Designing a minibinder against a Pseudonocardia ATPase domain protein

The surface covered on this target, an ATP-binding region ATPase domain protein from Pseudonocardia, is mostly helical. It combines a charged stretch of arginines and glutamates, a hydrophobic patch flanked by acidic residues, and a nonpolar segment containing proline, methionine and leucine.

Target sequence: MLVTIHQPRPDELADVREQVREALRDMDIAPDGEVGAAVVIVADELAVNAVTHARTPFAVSVEPRRDEVGREVVRVAVSDGAWSVQGGPETVTDGRPRLGLPMVRGLSVRWGIETRDEGKTVWADVRR

Starting binder, 75 residues: DALRRIKSIFHDFISSFKEILANGGGGSSEEEIKRIGESARRQVAEVAKDLDPDEARFLKEIRLGVIFMLKRLAQ

In silico complex, binder last:
Amino acid sequence: MLVTIHQPRPDELADVREQVREALRDMDIAPDGEVGAAVVIVADELAVNAVTHARTPFAVSVEPRRDEVGREVVRVAVSDGAWSVQGGPETVTDGRPRLGLPMVRGLSVRWGIETRDEGKTVWADVRR
Amino acid sequence: DALRRIKSIFHDFISSFKEILANGGGGSSEEEIKRIGESARRQVAEVAKDLDPDEARFLKEIRLGVIFMLKRLAQ
């Protein structure tokens, strides 16, 4: 499980990508395979969203999970605003927000937004 | 910035690919898909000259992601 904190600047994105690649290797997922590439791309797009819109420090997390039917997934999440969150809830909802994040939509099997008074968490699941 | 332009090129290519599939396909569709794919590759190659090494590495991942998306659309 990876959790890293970044400033809301474009020059942080290279570090986001490298930290995610290191986490993938620790999970025995090749970053240059289809699953690994999808995770790096999704993480980048969520982080770009935070840099562009949140203008606060943001956290990037990468962790293995199982979806609602027990399939293995890699969850990528980006959280802005409040950094003391104990982790986002796992939400099974039909409330799929309209995100202008085409790579997330194309590469993930599920995604969602958890809104708080002080910020939000955007998450996406890439099938392993 | 170069990565943004590259992502836009691929987004436009995928959108065009979806439209061609929605119109039924066929022989002329294969030639049109080849044409838009070659155009996208040429445009990406030109922009890629401006990438730094980290960005060039990420472009490899983006290319794999596009292939993955095309496979899902073709199902």

All structures and outcomes here came from predictions of the interface, with no affinities measured. The starting binder made most of its contacts through helix 3, with K7 and H11 contributing from helix 1. Mutations always refer to the binder, and each design was built on and compared with the baseline, the best design up to that point.

1. H11N/E55D/E61P/I62H had a strongly negative predicted effect. Binder E61 had formed a salt bridge with target R21 and rested against A37 and V40, but the variant could not be placed reliably. Proline removes that charge and tends to break helices, making it a plausible culprit among the four mutations.

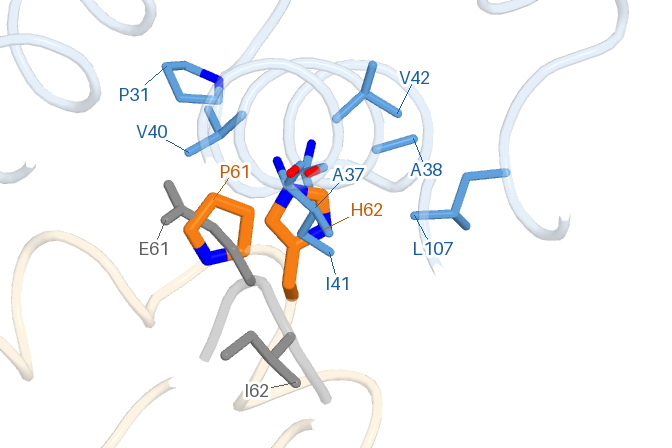
E61P/I62H overlaid on the baseline pose near target A37, V40 and I41, with old side chains gray, new ones orange and target residues blue. In every panel, a dashed line is a polar contact in that particular model; some don't hold up in repeat predictions, and the text doesn't count them.

2. With L3E/D54K/E55P/E61N, predicted binding was much weaker, and no dependable pose emerged. Binder D54 had paired with target R17 and R21, and binder E61 with the same R21. Removing both acids and putting lysine near those arginines probably hurt, although the proline may also have distorted helix 3.

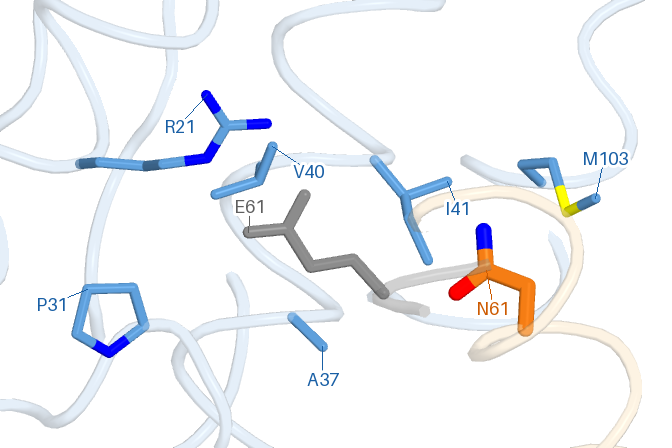
E61N overlaid on the baseline pose near target R21, A37 and V40.

3. F68I was predicted to improve binding and became the baseline. Isoleucine kept the phenylalanine's contact with target L107 and also reached E34. Binder L64 shifted from target D32 to G33 and E34, while binder K7 gained a salt bridge to target E45. The smaller hydrophobic side chain may have let the binder settle more comfortably.

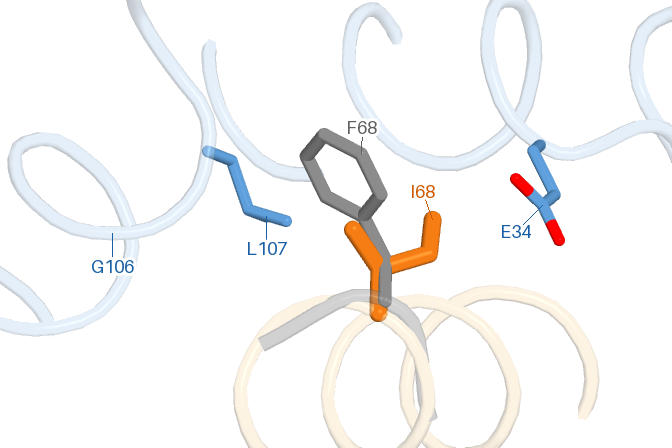
F68I beside target E34, G106 and L107.

4. K71R left predicted binding about the same and was not kept. Both side chains formed a salt bridge with target E34, suggesting that either positive group can serve here.

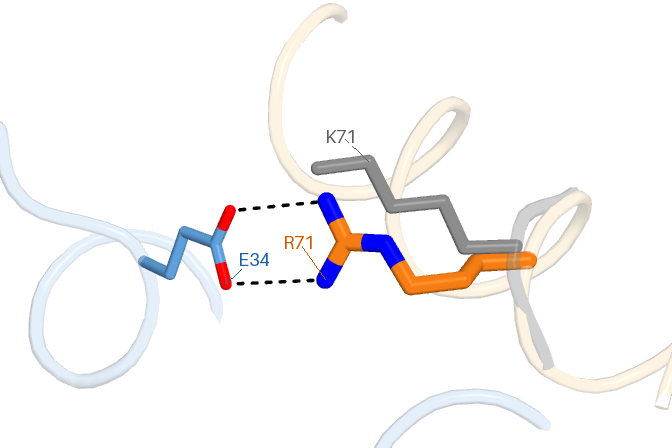
K71R beside target E34.

5. The predicted effect of F58Y was neutral, so phenylalanine stayed. Both rings lay against target R17, V40, I41 and D44, and tyrosine added a hydrogen bond to D44. That bond may only have repaid the cost of taking water away from the polar groups.

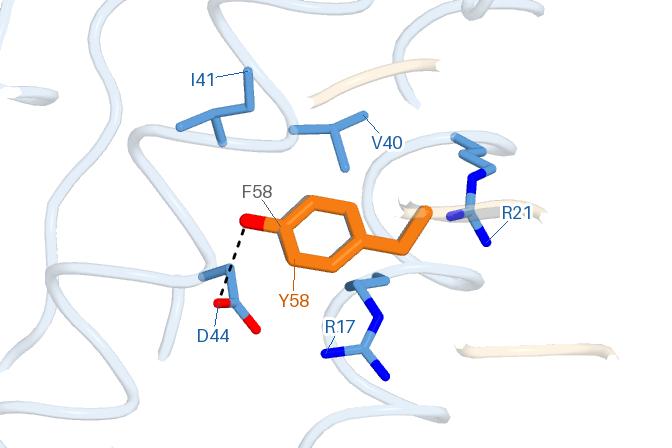
F58Y among target R17, V40, I41 and D44.

6. R57W was predicted to impair binding severely. Arginine had formed a salt bridge with target E18 and leaned on R21 despite their like charges, whereas the tryptophan variant had no convincing placement. Lost charge pairing, added bulk or both could account for this.

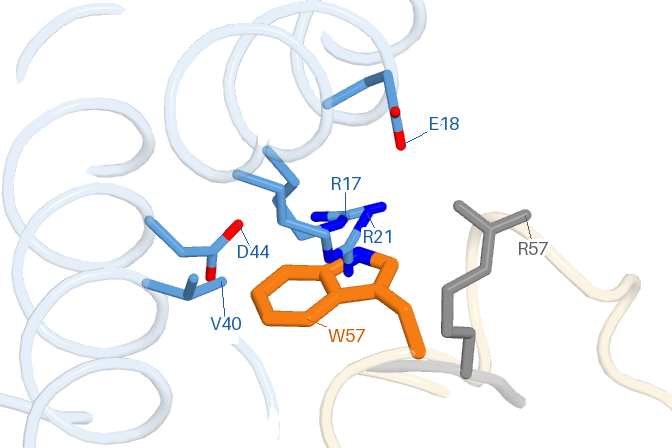
R57W overlaid on the baseline pose near target R17, E18 and R21.

7. For D54F/L64Y/I68T/R72W, predicted binding was far weaker, and the new contacts could not be assigned. The mutations removed the acid facing target R17 and R21, altered two hydrophobic residues next to target E34, and replaced the arginine that hydrogen-bonded to the backbone of target G106. Any of these could have contributed.

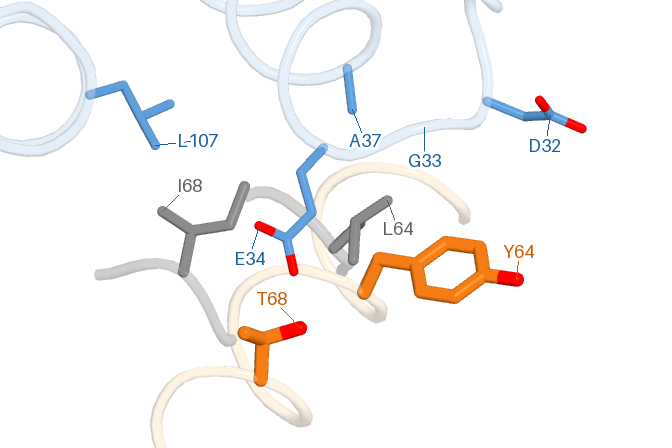
L64Y/I68T overlaid on the baseline pose near target E34, A37 and L107.

8. H11L/G27S/D54E/R57K had a positive predicted effect, and all four mutations joined F68I in the baseline. Binder L11 touched target P102 and M103, where histidine had reached only P102. Binder E54 and K57 preserved the earlier salt bridges, though with new like-charge neighbours in target E18 and R25 respectively, and position 27 still made no consistent contact. Binder K7 also gained contact with target M103, and binder R72 with target L107. Fuller coverage of the nonpolar segment is a reasonable explanation, but no mutation was tested alone.

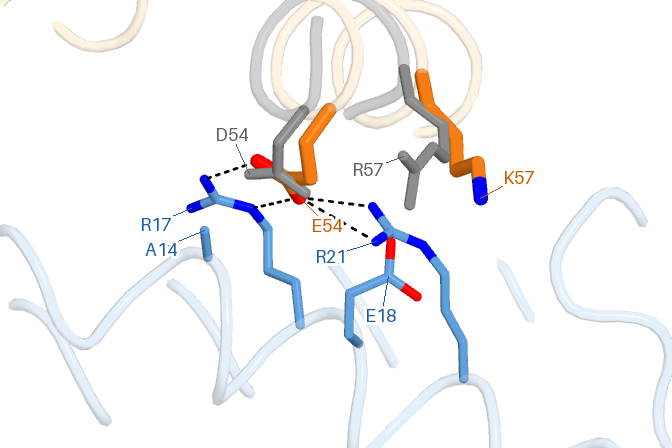
D54E/R57K beside target A14, R17, E18 and R21.

9. L64I made little difference to predicted binding and was dropped. Isoleucine stayed against target A37 while trading G33 for D32 and E34, so this spot appeared to accept either aliphatic shape.

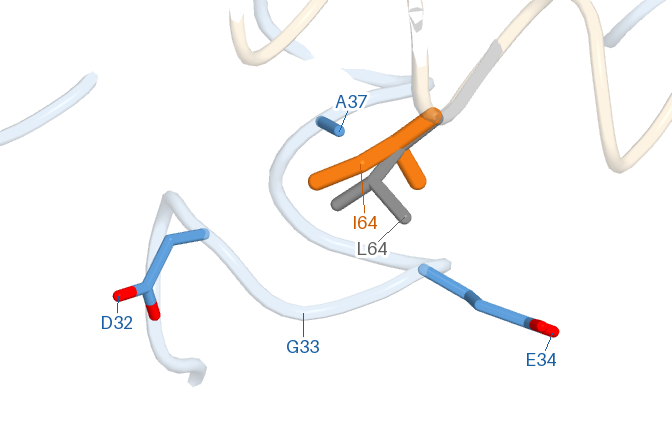
L64I beside target D32, G33, E34 and A37.

10. E54K/K57Q/F58L/K71I was predicted to impair binding greatly, leaving no trustworthy pose. It removed the binder's charge partners for target R17, R21, E18 and E34, along with the ring covering V40 and I41. The separate costs of these losses could not be resolved.

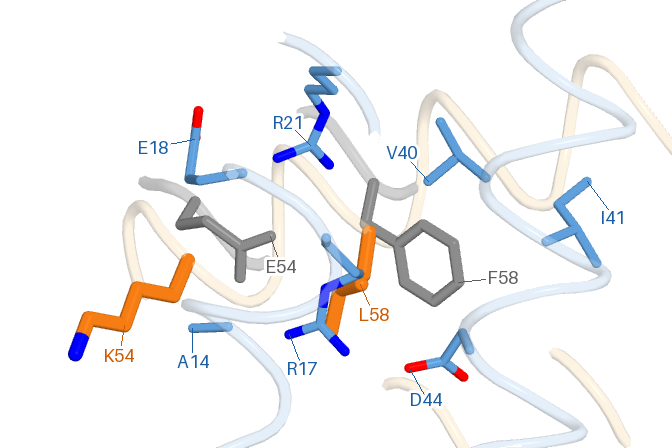
F58L/E54K overlaid on the baseline pose near target R17, R21, V40 and I41.

11. With S8Q, predicted binding was essentially unchanged, and the baseline stood. Serine had no persistent contact, and glutamine only grazed target L99, presumably too lightly to matter.

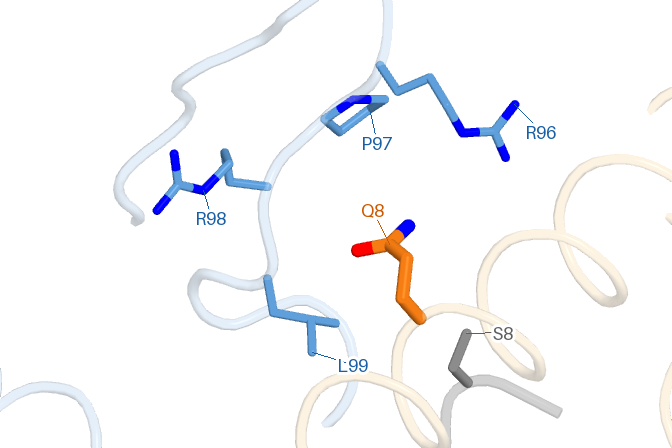
S8Q near target R96, P97, R98 and L99.

12. The predicted effect of L3I/L11Y/F58H/K71L was strongly negative. The variant's position was uncertain, so only the old contacts offered clues. Leucine could not replace binder K71's salt bridge to target E34, histidine may have suited target V40 and I41 poorly, and tyrosine may have crowded target P102 and M103.

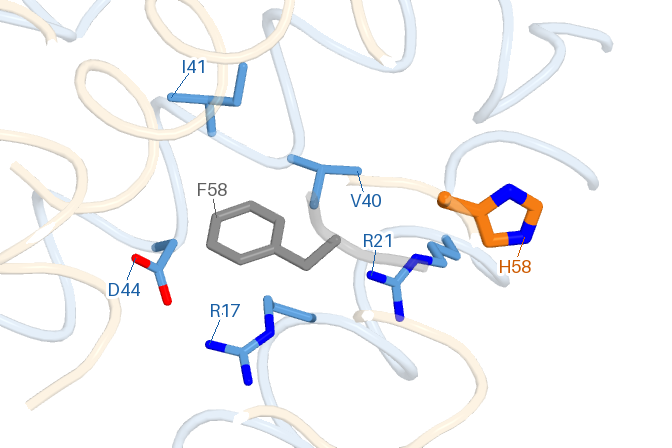
F58H overlaid on the baseline pose near target R17, V40, I41 and D44.

13. I6V/L11D/E54D/K71R gave weaker predicted binding. Binder D11 still touched target P102, but both it and binder K7 lost contact with target M103. Positions 54 and 71 kept their salt bridges, and position 6 had no regular contact before or after. Placing a charge against the nonpolar segment seems the likeliest cause, though the design did not isolate it.

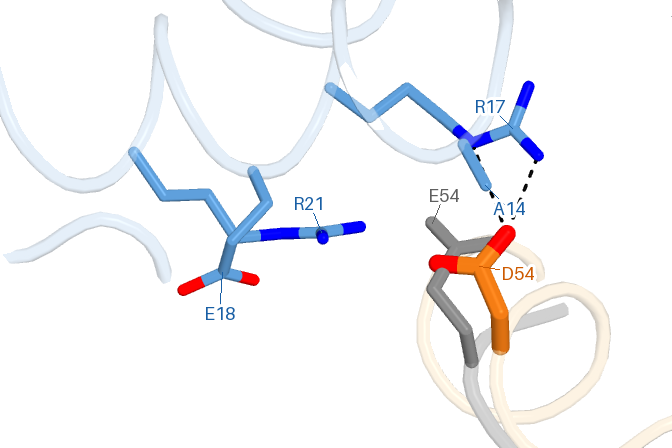
E54D beside target A14, R17, E18 and R21.

14. For L11K/E54Y/E61K/L64F, the predicted effect was large and negative, with no reliable model of the complex. Both binder acids that had paired with target R21 were gone, one replaced by a potentially repulsive lysine. A charge near target M103 and a larger ring near A37 may have added to the problem.

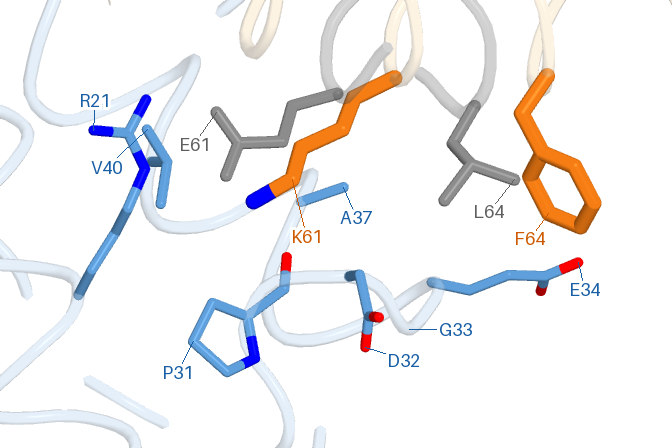
L64F/E61K overlaid on the baseline pose near target R21, G33 and A37.

15. K57W made predicted binding much weaker. Tryptophan lay against target R17 and R21, but the lysine's salt bridge to target E18 disappeared. Together with design 6, this suggested that aromatic packing is a poor substitute here for a flexible, positive side chain, even with target arginines nearby.

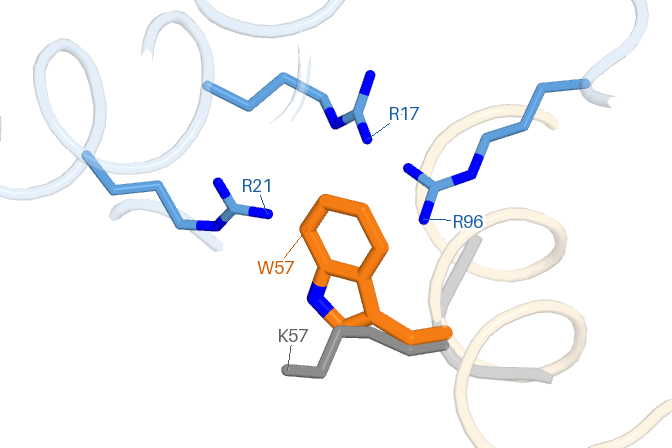
K57W near target R17, R21 and R96, with the baseline binder overlaid on the new pose.

16. K7L/K57D/F58H/K71I was predicted to impair binding heavily, and its placement was unresolved. The three binder lysines had paired with target D44, E18 and E34 respectively. Losing those pairs and setting an aspartate near E18 probably spoiled the charge match, and the more polar ring at binder position 58 may have contributed.

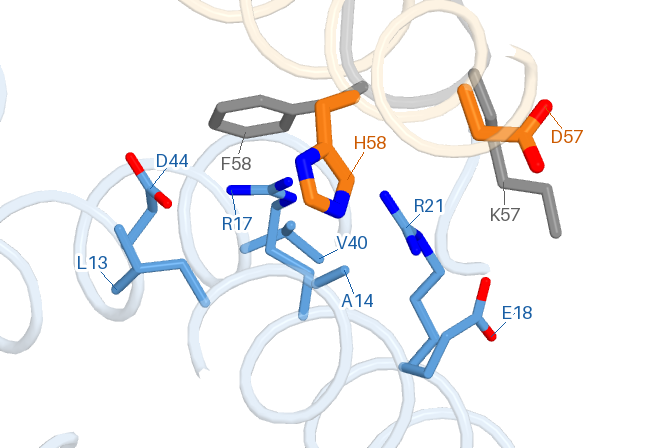
F58H/K57D overlaid on the baseline pose near target E18, R21, V40 and D44.

The best overall was design 8, which carried H11L/G27S/D54E/R57K/F68I relative to the start. Its predicted binding was stronger than the starting binder's, and its interface was modelled with confidence.

Final sequence: DALRRIKSIFLDFISSFKEILANGGGSSSEEEIKRIGESARRQVAEVAKDLDPEEAKFLKEIRLGVIIMLKRLAQ

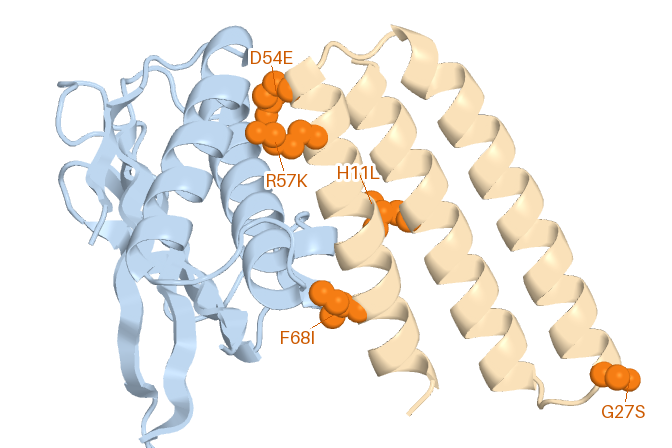
The final complex, with the target pale blue, the binder pale orange and side chains that differ from the start as orange spheres.

For this target, the predictions favored a helix 3 that matched the surface charges. That meant acids at binder positions 54 and 61 facing the target's R17/R21 patch, lysine or arginine at 57 for target E18, and either base at 71 for target E34. The best design also kept binder K7 paired with target D44 and binder R72 bonded to the backbone of target G106, though neither was varied alone.

For packing, they favored phenylalanine or tyrosine at binder position 58 over target V40 and I41, leucine or isoleucine at 64 against target A37, and isoleucine rather than phenylalanine at 68, which shared target L107 with binder M69. Leucine at 11 covered target P102 and M103, with support only from combined mutations.

The clearest thing to avoid was tryptophan at binder position 57. Prolines in helix 3, reversed or removed salt-bridge charges, and a charge at position 11 also accompanied weaker predicted binding, though mostly in designs that changed several residues at once.